Client: My target is a bacterial four-helix bundle protein: MRTEKSIVYKKAFDFSVRIVNLHKYLSDEKREYTLGKQVLRSGTSIGANIREGLEGQSRKDFVAKLSIALKEAAETEYWLELLNATEILEERIAKSLLTDVKEIIEILNSIIKTTRNSVDSK

My starting antibody Fv is: VH: QVELVQSGAEVKKPGESLKISCKGSGYTFTDYYIGWVRQAPGKGLEWMGIIDPEDSSTRYSPSFQGQVTISADKSISTAYLQWSSLKASDTAMYYCARAVYESYNWYFDYWGQGTLVTVSS VL: DIALTQPASVSGSPGQSITISCTGTSSGIGGSGQFSWYQQHPGKAPKLMIYEVKKASSGVSNRFSGSKSGNTASLTISGLQAEDEADYYCSSLDQLLKELVFGGGTKLTVL

Predicted complex (target, then binder):
Amino acid sequence: MRTEKSIVYKKAFDFSVRIVNLHKYLSDEKREYTLGKQVLRSGTSIGANIREGLEGQSRKDFVAKLSIALKEAAETEYWLELLNATEILEERIAKSLLTDVKEIIEILNSIIKTTRNSVDSK
Amino acid sequence: QVELVQSGAEVKKPGESLKISCKGSGYTFTDYYIGWVRQAPGKGLEWMGIIDPEDSSTRYSPSFQGQVTISADKSISTAYLQWSSLKASDTAMYYCARAVYESYNWYFDYWGQGTLVTVSS
Amino acid sequence: DIALTQPASVSGSPGQSITISCTGTSSGIGGSGQFSWYQQHPGKAPKLMIYEVKKASSGVSNRFSGSKSGNTASLTISGLQAEDEADYYCSSLDQLLKELVFGGGTKLTVL
Repeated sequence: MRTEKSIVYKKAFDFSVRIVNLHKYLSDEKREYTLGKQVLRSGTSIGANIREGLEGQSRKDFVAKLSIALKEAAETEYWLELLNATEILEERIAKSLLTDVKEIIEILNSIIKTTRNSVDSK
Repeated sequence: QVELVQSGAEVKKPGESLKISCKGSGYTFTDYYIGWVRQAPGKGLEWMGIIDPEDSSTRYSPSFQGQVTISADKSISTAYLQWSSLKASDTAMYYCARAVYESYNWYFDYWGQGTLVTVSS
Repeated sequence: DIALTQPASVSGSPGQSITISCTGTSSGIGGSGQFSWYQQHPGKAPKLMIYEVKKASSGVSNRFSGSKSGNTASLTISGLQAEDEADYYCSSLDQLLKELVFGGGTKLTVL
């Protein structure tokens, strides 16, 4: 069964793979090590926090972890925009990655909103 | 048995529109992506783009962005490739294929028979 | 940002083994590290032969094998037969751009 939770985790993991490749590109081709580390940490943390939320035992823990994932996604968006604005990262690559992270942000917002509005019981 | 059946060959003039189809059967259509691949006469395979039939999200090769429209109607298990204004250089064989995403790669496990599009004055 | 380079042609005699190479031009940068191989006979649709570098697709003879070293994937056909004469394409996903790439293709001739 496809749910928003399983969909967003799969998308976040796929995005993390792309971010690992971005880090390699920034290091090997652009010799950018400082901003590359920042985007690696934030970009890969999105999926990690979603995974932690899915393993949690309470709705409050779940919302807290997904809220952290949302913050990491926003930070990743910032780094991608900065890398493009400074011409370190090409527009075509930045736009492709930004499209994916914005989709993850939309899904996370939807899940958090639904979970807060729900009267779920154990 | 998984099968992708494409619409028949087309002979067109430059400037005309065209929509070709790819119907999937033998599997749950919305569980897999559909890719489109072009092969000009005597040339190699070119990836054009891919669609998720569940939500119609698409990703295009840069060479084809803005040149074609990829769409799907999941209610009839059919994907489409569409041109608004054909050019002679669009003469090619066009394949649809079912896409699997595993190990962080796309691969096409089943292919349609192809649709030959000929554009000439 | 990968381009996949294949030799234009390869030939062999029946019973021999031949290898077709597929090399990424950007030394793995942006590449998935995973490769697939397709066989295409004249006038026919491509057929998936190998996926995930070395896994044979359903119904594919064990004479076909795949491998990888660095950015170079290889398709090896042992016990070459006349029906193996076809065009062979490698493919990989550029993870940096999320774009699928095909190699230029290799024509295999069986002498």

How does it sit?

Consultant: All structures and binding effects here are computed from models, not measured. Numbering is sequential along each chain, and residues without VH or VL are the target's.

CDR-L3 lies across the target's helices, with VL L96 against L22, Y25 and I93, and VL L97 against R92 and I93. Salt bridges link VL E99 to R92, and both VL K98 and VH R59 to D100. CDR-H3 reaches D14 and V17.

Client: VL G31 in CDR-L1 grazes N21, and VL L97 also hydrogen-bonds to S96 through its backbone. Is VL G31->R + VL L97->F tighter or looser?

Consultant: Neither; predicted affinity is about level, so the start remains the current lead. Arginine meets K24 and pairs with D28, while phenylalanine keeps leucine's packing. Losing the S96 bond, a backbone bond to R18 and VL K98's salt bridge may offset the gains.

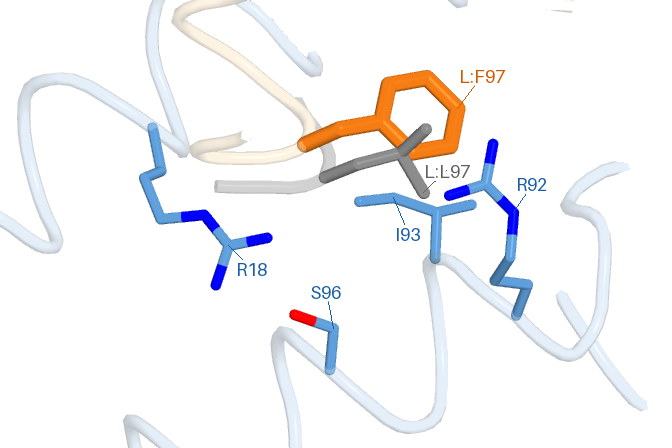
VL L97->F beside R18, R92, I93 and S96, with the old side chain gray, the new orange and target residues blue. Each close-up shows one of several predicted models, with close polar atoms joined by dashes; some don't hold up in repeat predictions, and the text doesn't count them.

Client: Would VL L96->M, at the L22, Y25 and I93 patch, mature affinity?

Consultant: No, it sharply erodes predicted affinity. No reliable pose emerges, but flexible methionine may be a poor match for a patch that fits branched leucine.

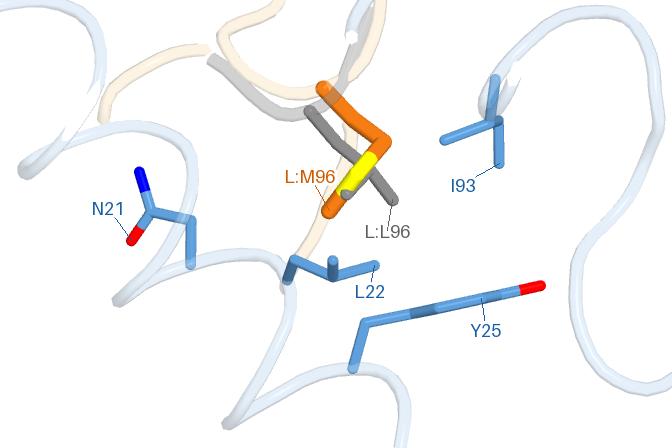
VL L96->M with N21, L22, Y25 and I93.

Client: Any penalty from VL L96->V + VL E99->R, changing that leucine and R92's salt-bridge partner?

Consultant: Yes, a large predicted penalty, and the pose is uncertain. Valine may be too short and arginine may repel R92; their effects cannot be separated.

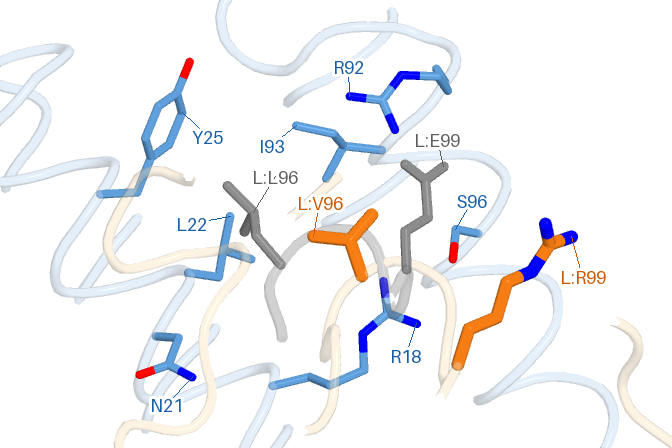
VL L96->V + VL E99->R with target residues including L22, Y25, R92 and I93.

Client: After VL G31->F, replacing the glycine near N21, how well does it bind?

Consultant: Probably about as well as before, by prediction. The ring rests on N21 and K24, perhaps too exposed to add much. The current lead stays.

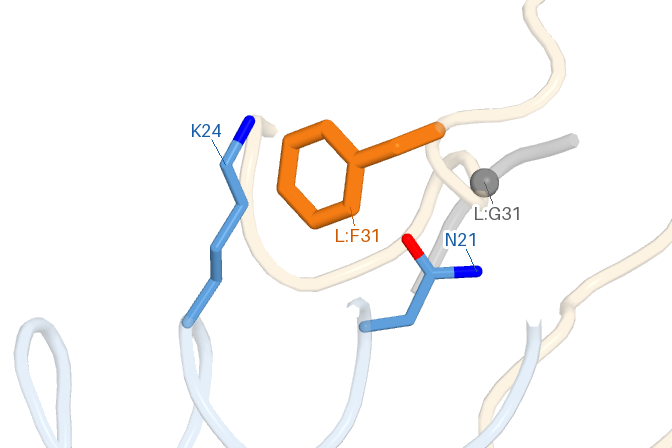
VL G31->F near N21 and K24, with the old binder overlaid on the new pose.

Client: VH Y104 touches V17, and VL L96 sits on its hydrophobic patch. Is VH Y104->Q + VL L96->Q tighter or looser?

Consultant: Far looser in the prediction, with no dependable pose. Polar amides probably replace the nonpolar packing poorly, though this mutant cannot apportion the loss.

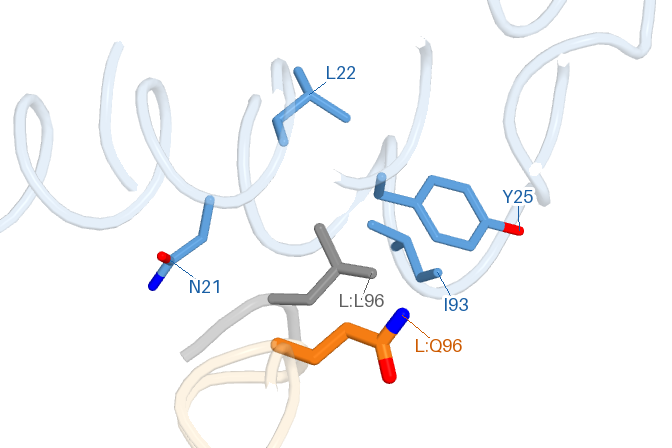
VL L96->Q amid N21, L22, Y25 and I93.

Client: VL K98 lies against R18 and pairs with D100. Would VL K98->Y mature affinity?

Consultant: Yes, predicted affinity improves, and this becomes the current lead. Tyrosine keeps the R18 contact but gives up the salt bridge. A neutral ring may suit arginine better than a neighboring positive charge does.

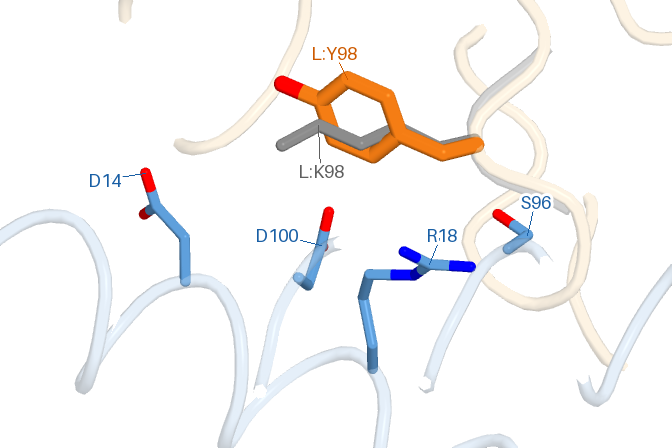
VL K98->Y with D14, R18, S96 and D100.

Client: VH Y104 now touches F13, while VL Q95 contacts V17 and N21 and bonds to R18 through its backbone. Any penalty from VH Y104->T + VL Q95->L?

Consultant: None; it's a predicted bonus, and both join the current lead. Threonine only brushes V17, and leucine keeps just N21. However, VH S103 gains F13 packing and a D14 hydrogen bond, and VL Y98 takes over D14 packing from VH Y101. The pair may let its neighbors settle closer; neither substitution earns the credit alone.

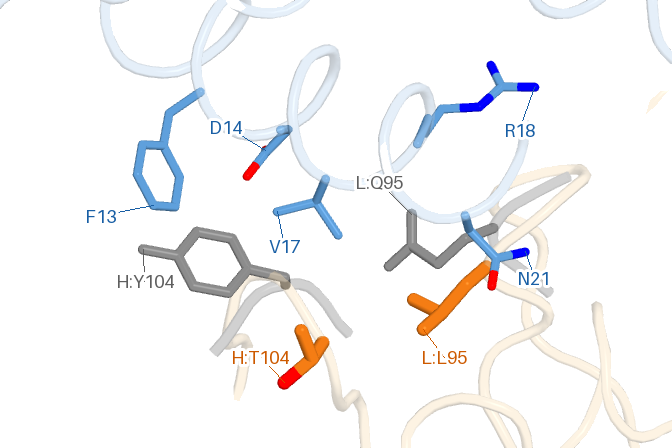
VL Q95->L + VH Y104->T with F13, D14, V17, R18 and N21.

Client: In CDR-L1, VL S27 skims N21, Y25 and E29, and VL G31 now has no lasting contact. How does VL S27->P + VL G31->T bind?

Consultant: Expect about the same binding, so the current lead stands. Proline rests against Y25, but VL D1 loses a salt bridge to R92, possibly an even trade.

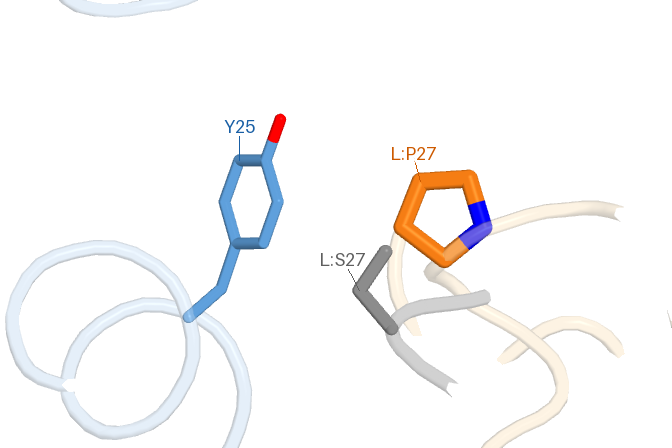
VL S27->P beside Y25, with the old binder overlaid on the new pose.

Client: Both leucines touching I93 also make backbone bonds, to R18 and S96. Is VL L96->D + VL L97->N tighter or looser?

Consultant: Much looser, as modelled. The pose shifts, and aspartate pairs with R92 but sits near negatively charged E90. Both backbone bonds survive while most of the leucines' packing goes, suggesting that nonpolar bulk matters here.

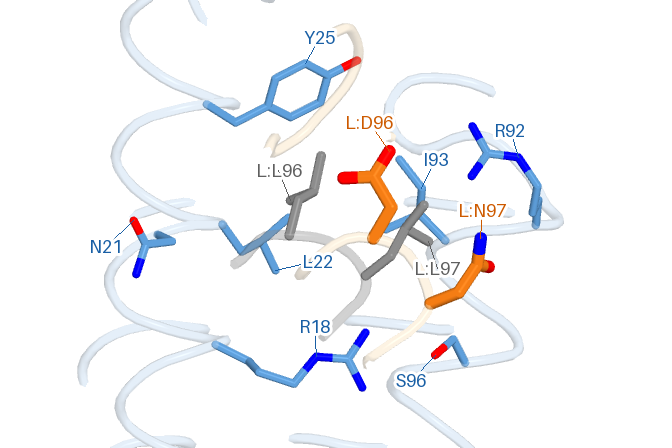
VL L96->D + VL L97->N with target residues including L22, Y25, R92, I93 and S96.

Client: Would VL L96->Q alone, facing L22, Y25 and I93, mature affinity?

Consultant: No, predicted affinity falls steeply. Glutamine keeps I93 and the R18 backbone bond but loses L22 and Y25, probably being too polar for them. The VH Y33 bond to K10 and the VL E99 bridge to R92 also disappear.

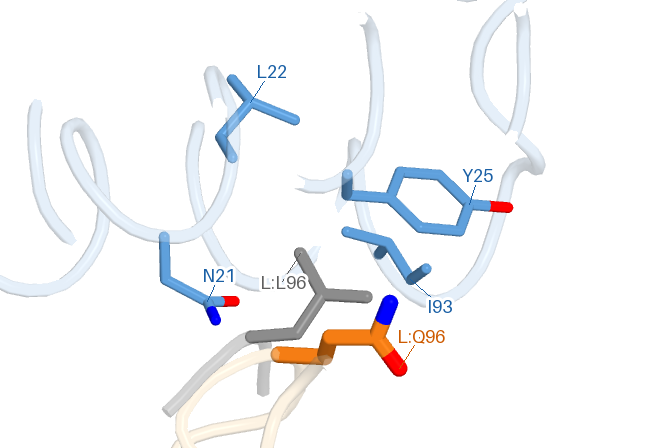
VL L96->Q with N21, L22, Y25 and I93.

Client: VL S32 in CDR-L1 makes no consistent contact. Any penalty from VL S32->N?

Consultant: None predicted, and no bonus either, so it isn't kept. Asparagine doesn't engage the target any more than serine, which likely explains the tie.

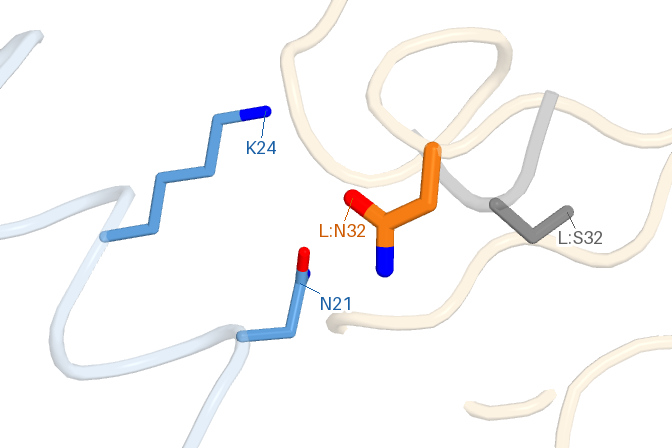
VL S32->N with N21 and K24.

Client: VH R59 in CDR-H2 pairs with D100 but sits near positively charged R18. How well does VH R59->F bind?

Consultant: The prediction is far less well. Phenylalanine finds no stable contact, so the salt bridge apparently outweighs any repulsion from R18.

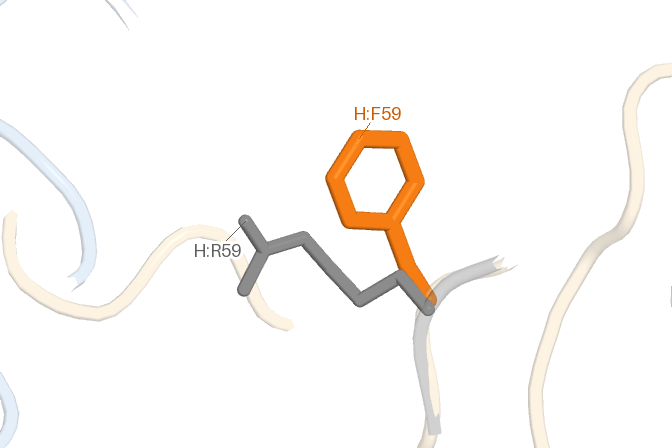
VH R59->F, with the old binder overlaid on the new pose and no target residue near enough to draw.

Client: VL L95 touches N21, and VL E99 pairs with R92. Is VL L95->Y + VL E99->D tighter or looser?

Consultant: Computed binding is much looser. Tyrosine adds V17 and a backbone bond to R18, but aspartate misses R92. VH Y101 and VH S103 lose their D14 bonds, and VH S103 leaves F13. The shorter acid, a bulky ring displacing CDR-H3, or both could be responsible.

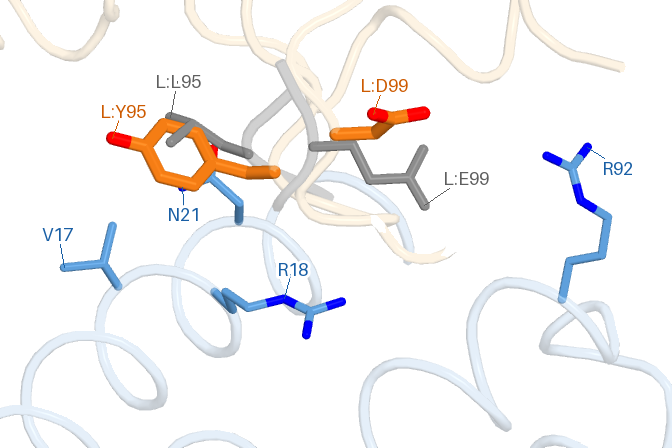
VL L95->Y + VL E99->D with V17, R18, N21 and R92.

Client: VH S103 contacts F13 and D14, while VL G28 grazes N21. Would VH S103->T + VL G28->R mature affinity?

Consultant: No, it erodes predicted affinity. Threonine trades F13 and the D14 bond for V17, and arginine lands near like-charged R92. Either could contribute.

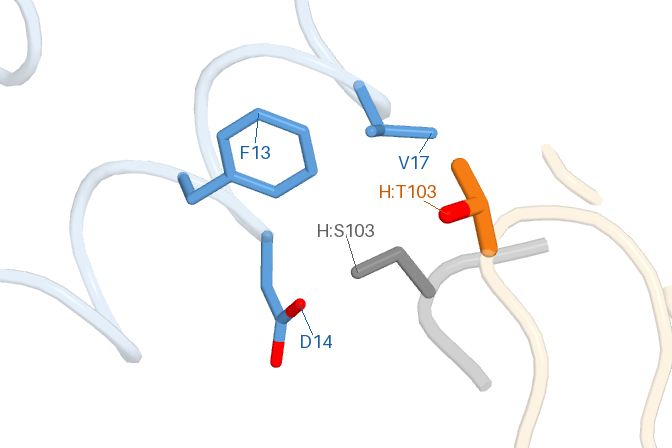
VH S103->T with F13, D14 and V17.

Client: Which design comes out best?

Consultant: The one carrying VH Y104->T + VL Q95->L + VL K98->Y, predicted to bind far better than the start, with a confidently modelled interface: VH: QVELVQSGAEVKKPGESLKISCKGSGYTFTDYYIGWVRQAPGKGLEWMGIIDPEDSSTRYSPSFQGQVTISADKSISTAYLQWSSLKASDTAMYYCARAVYESTNWYFDYWGQGTLVTVSS VL: DIALTQPASVSGSPGQSITISCTGTSSGIGGSGQFSWYQQHPGKAPKLMIYEVKKASSGVSNRFSGSKSGNTASLTISGLQAEDEADYYCSSLDLLLYELVFGGGTKLTVL

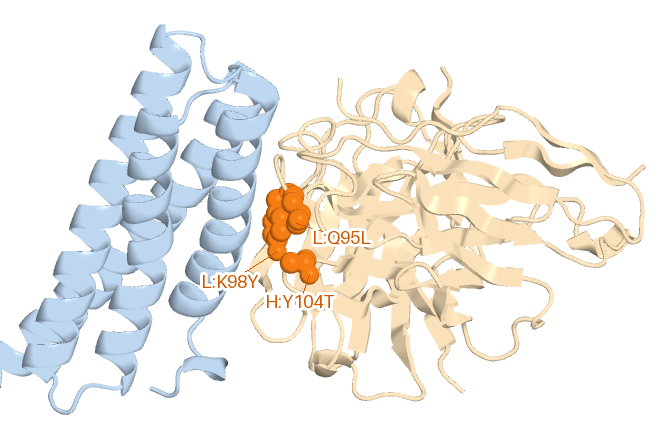
The final complex, with the target pale blue, the binder pale orange and side chains that differ from the start as orange spheres.

Client: What does this target want from a binder?

Consultant: The predictions favor a hydrophobic center: leucine at VL 96 against L22, Y25 and I93, beside a nonpolar VL 97. Around it, they favor tyrosine at VL 98 against R18 and D14, arginine at VH 59 for D100, and probably glutamate at VL 99 for R92. Threonine at VH 104 and leucine at VL 95 are favored as a pair, with VH S103 and VH Y101 hydrogen-bonding to D14.

They argue against replacing VL L96, even with methionine, removing VH R59's salt bridge and, more tentatively, putting positive charge near R92. Extra CDR-L1 contacts bring no evident gain.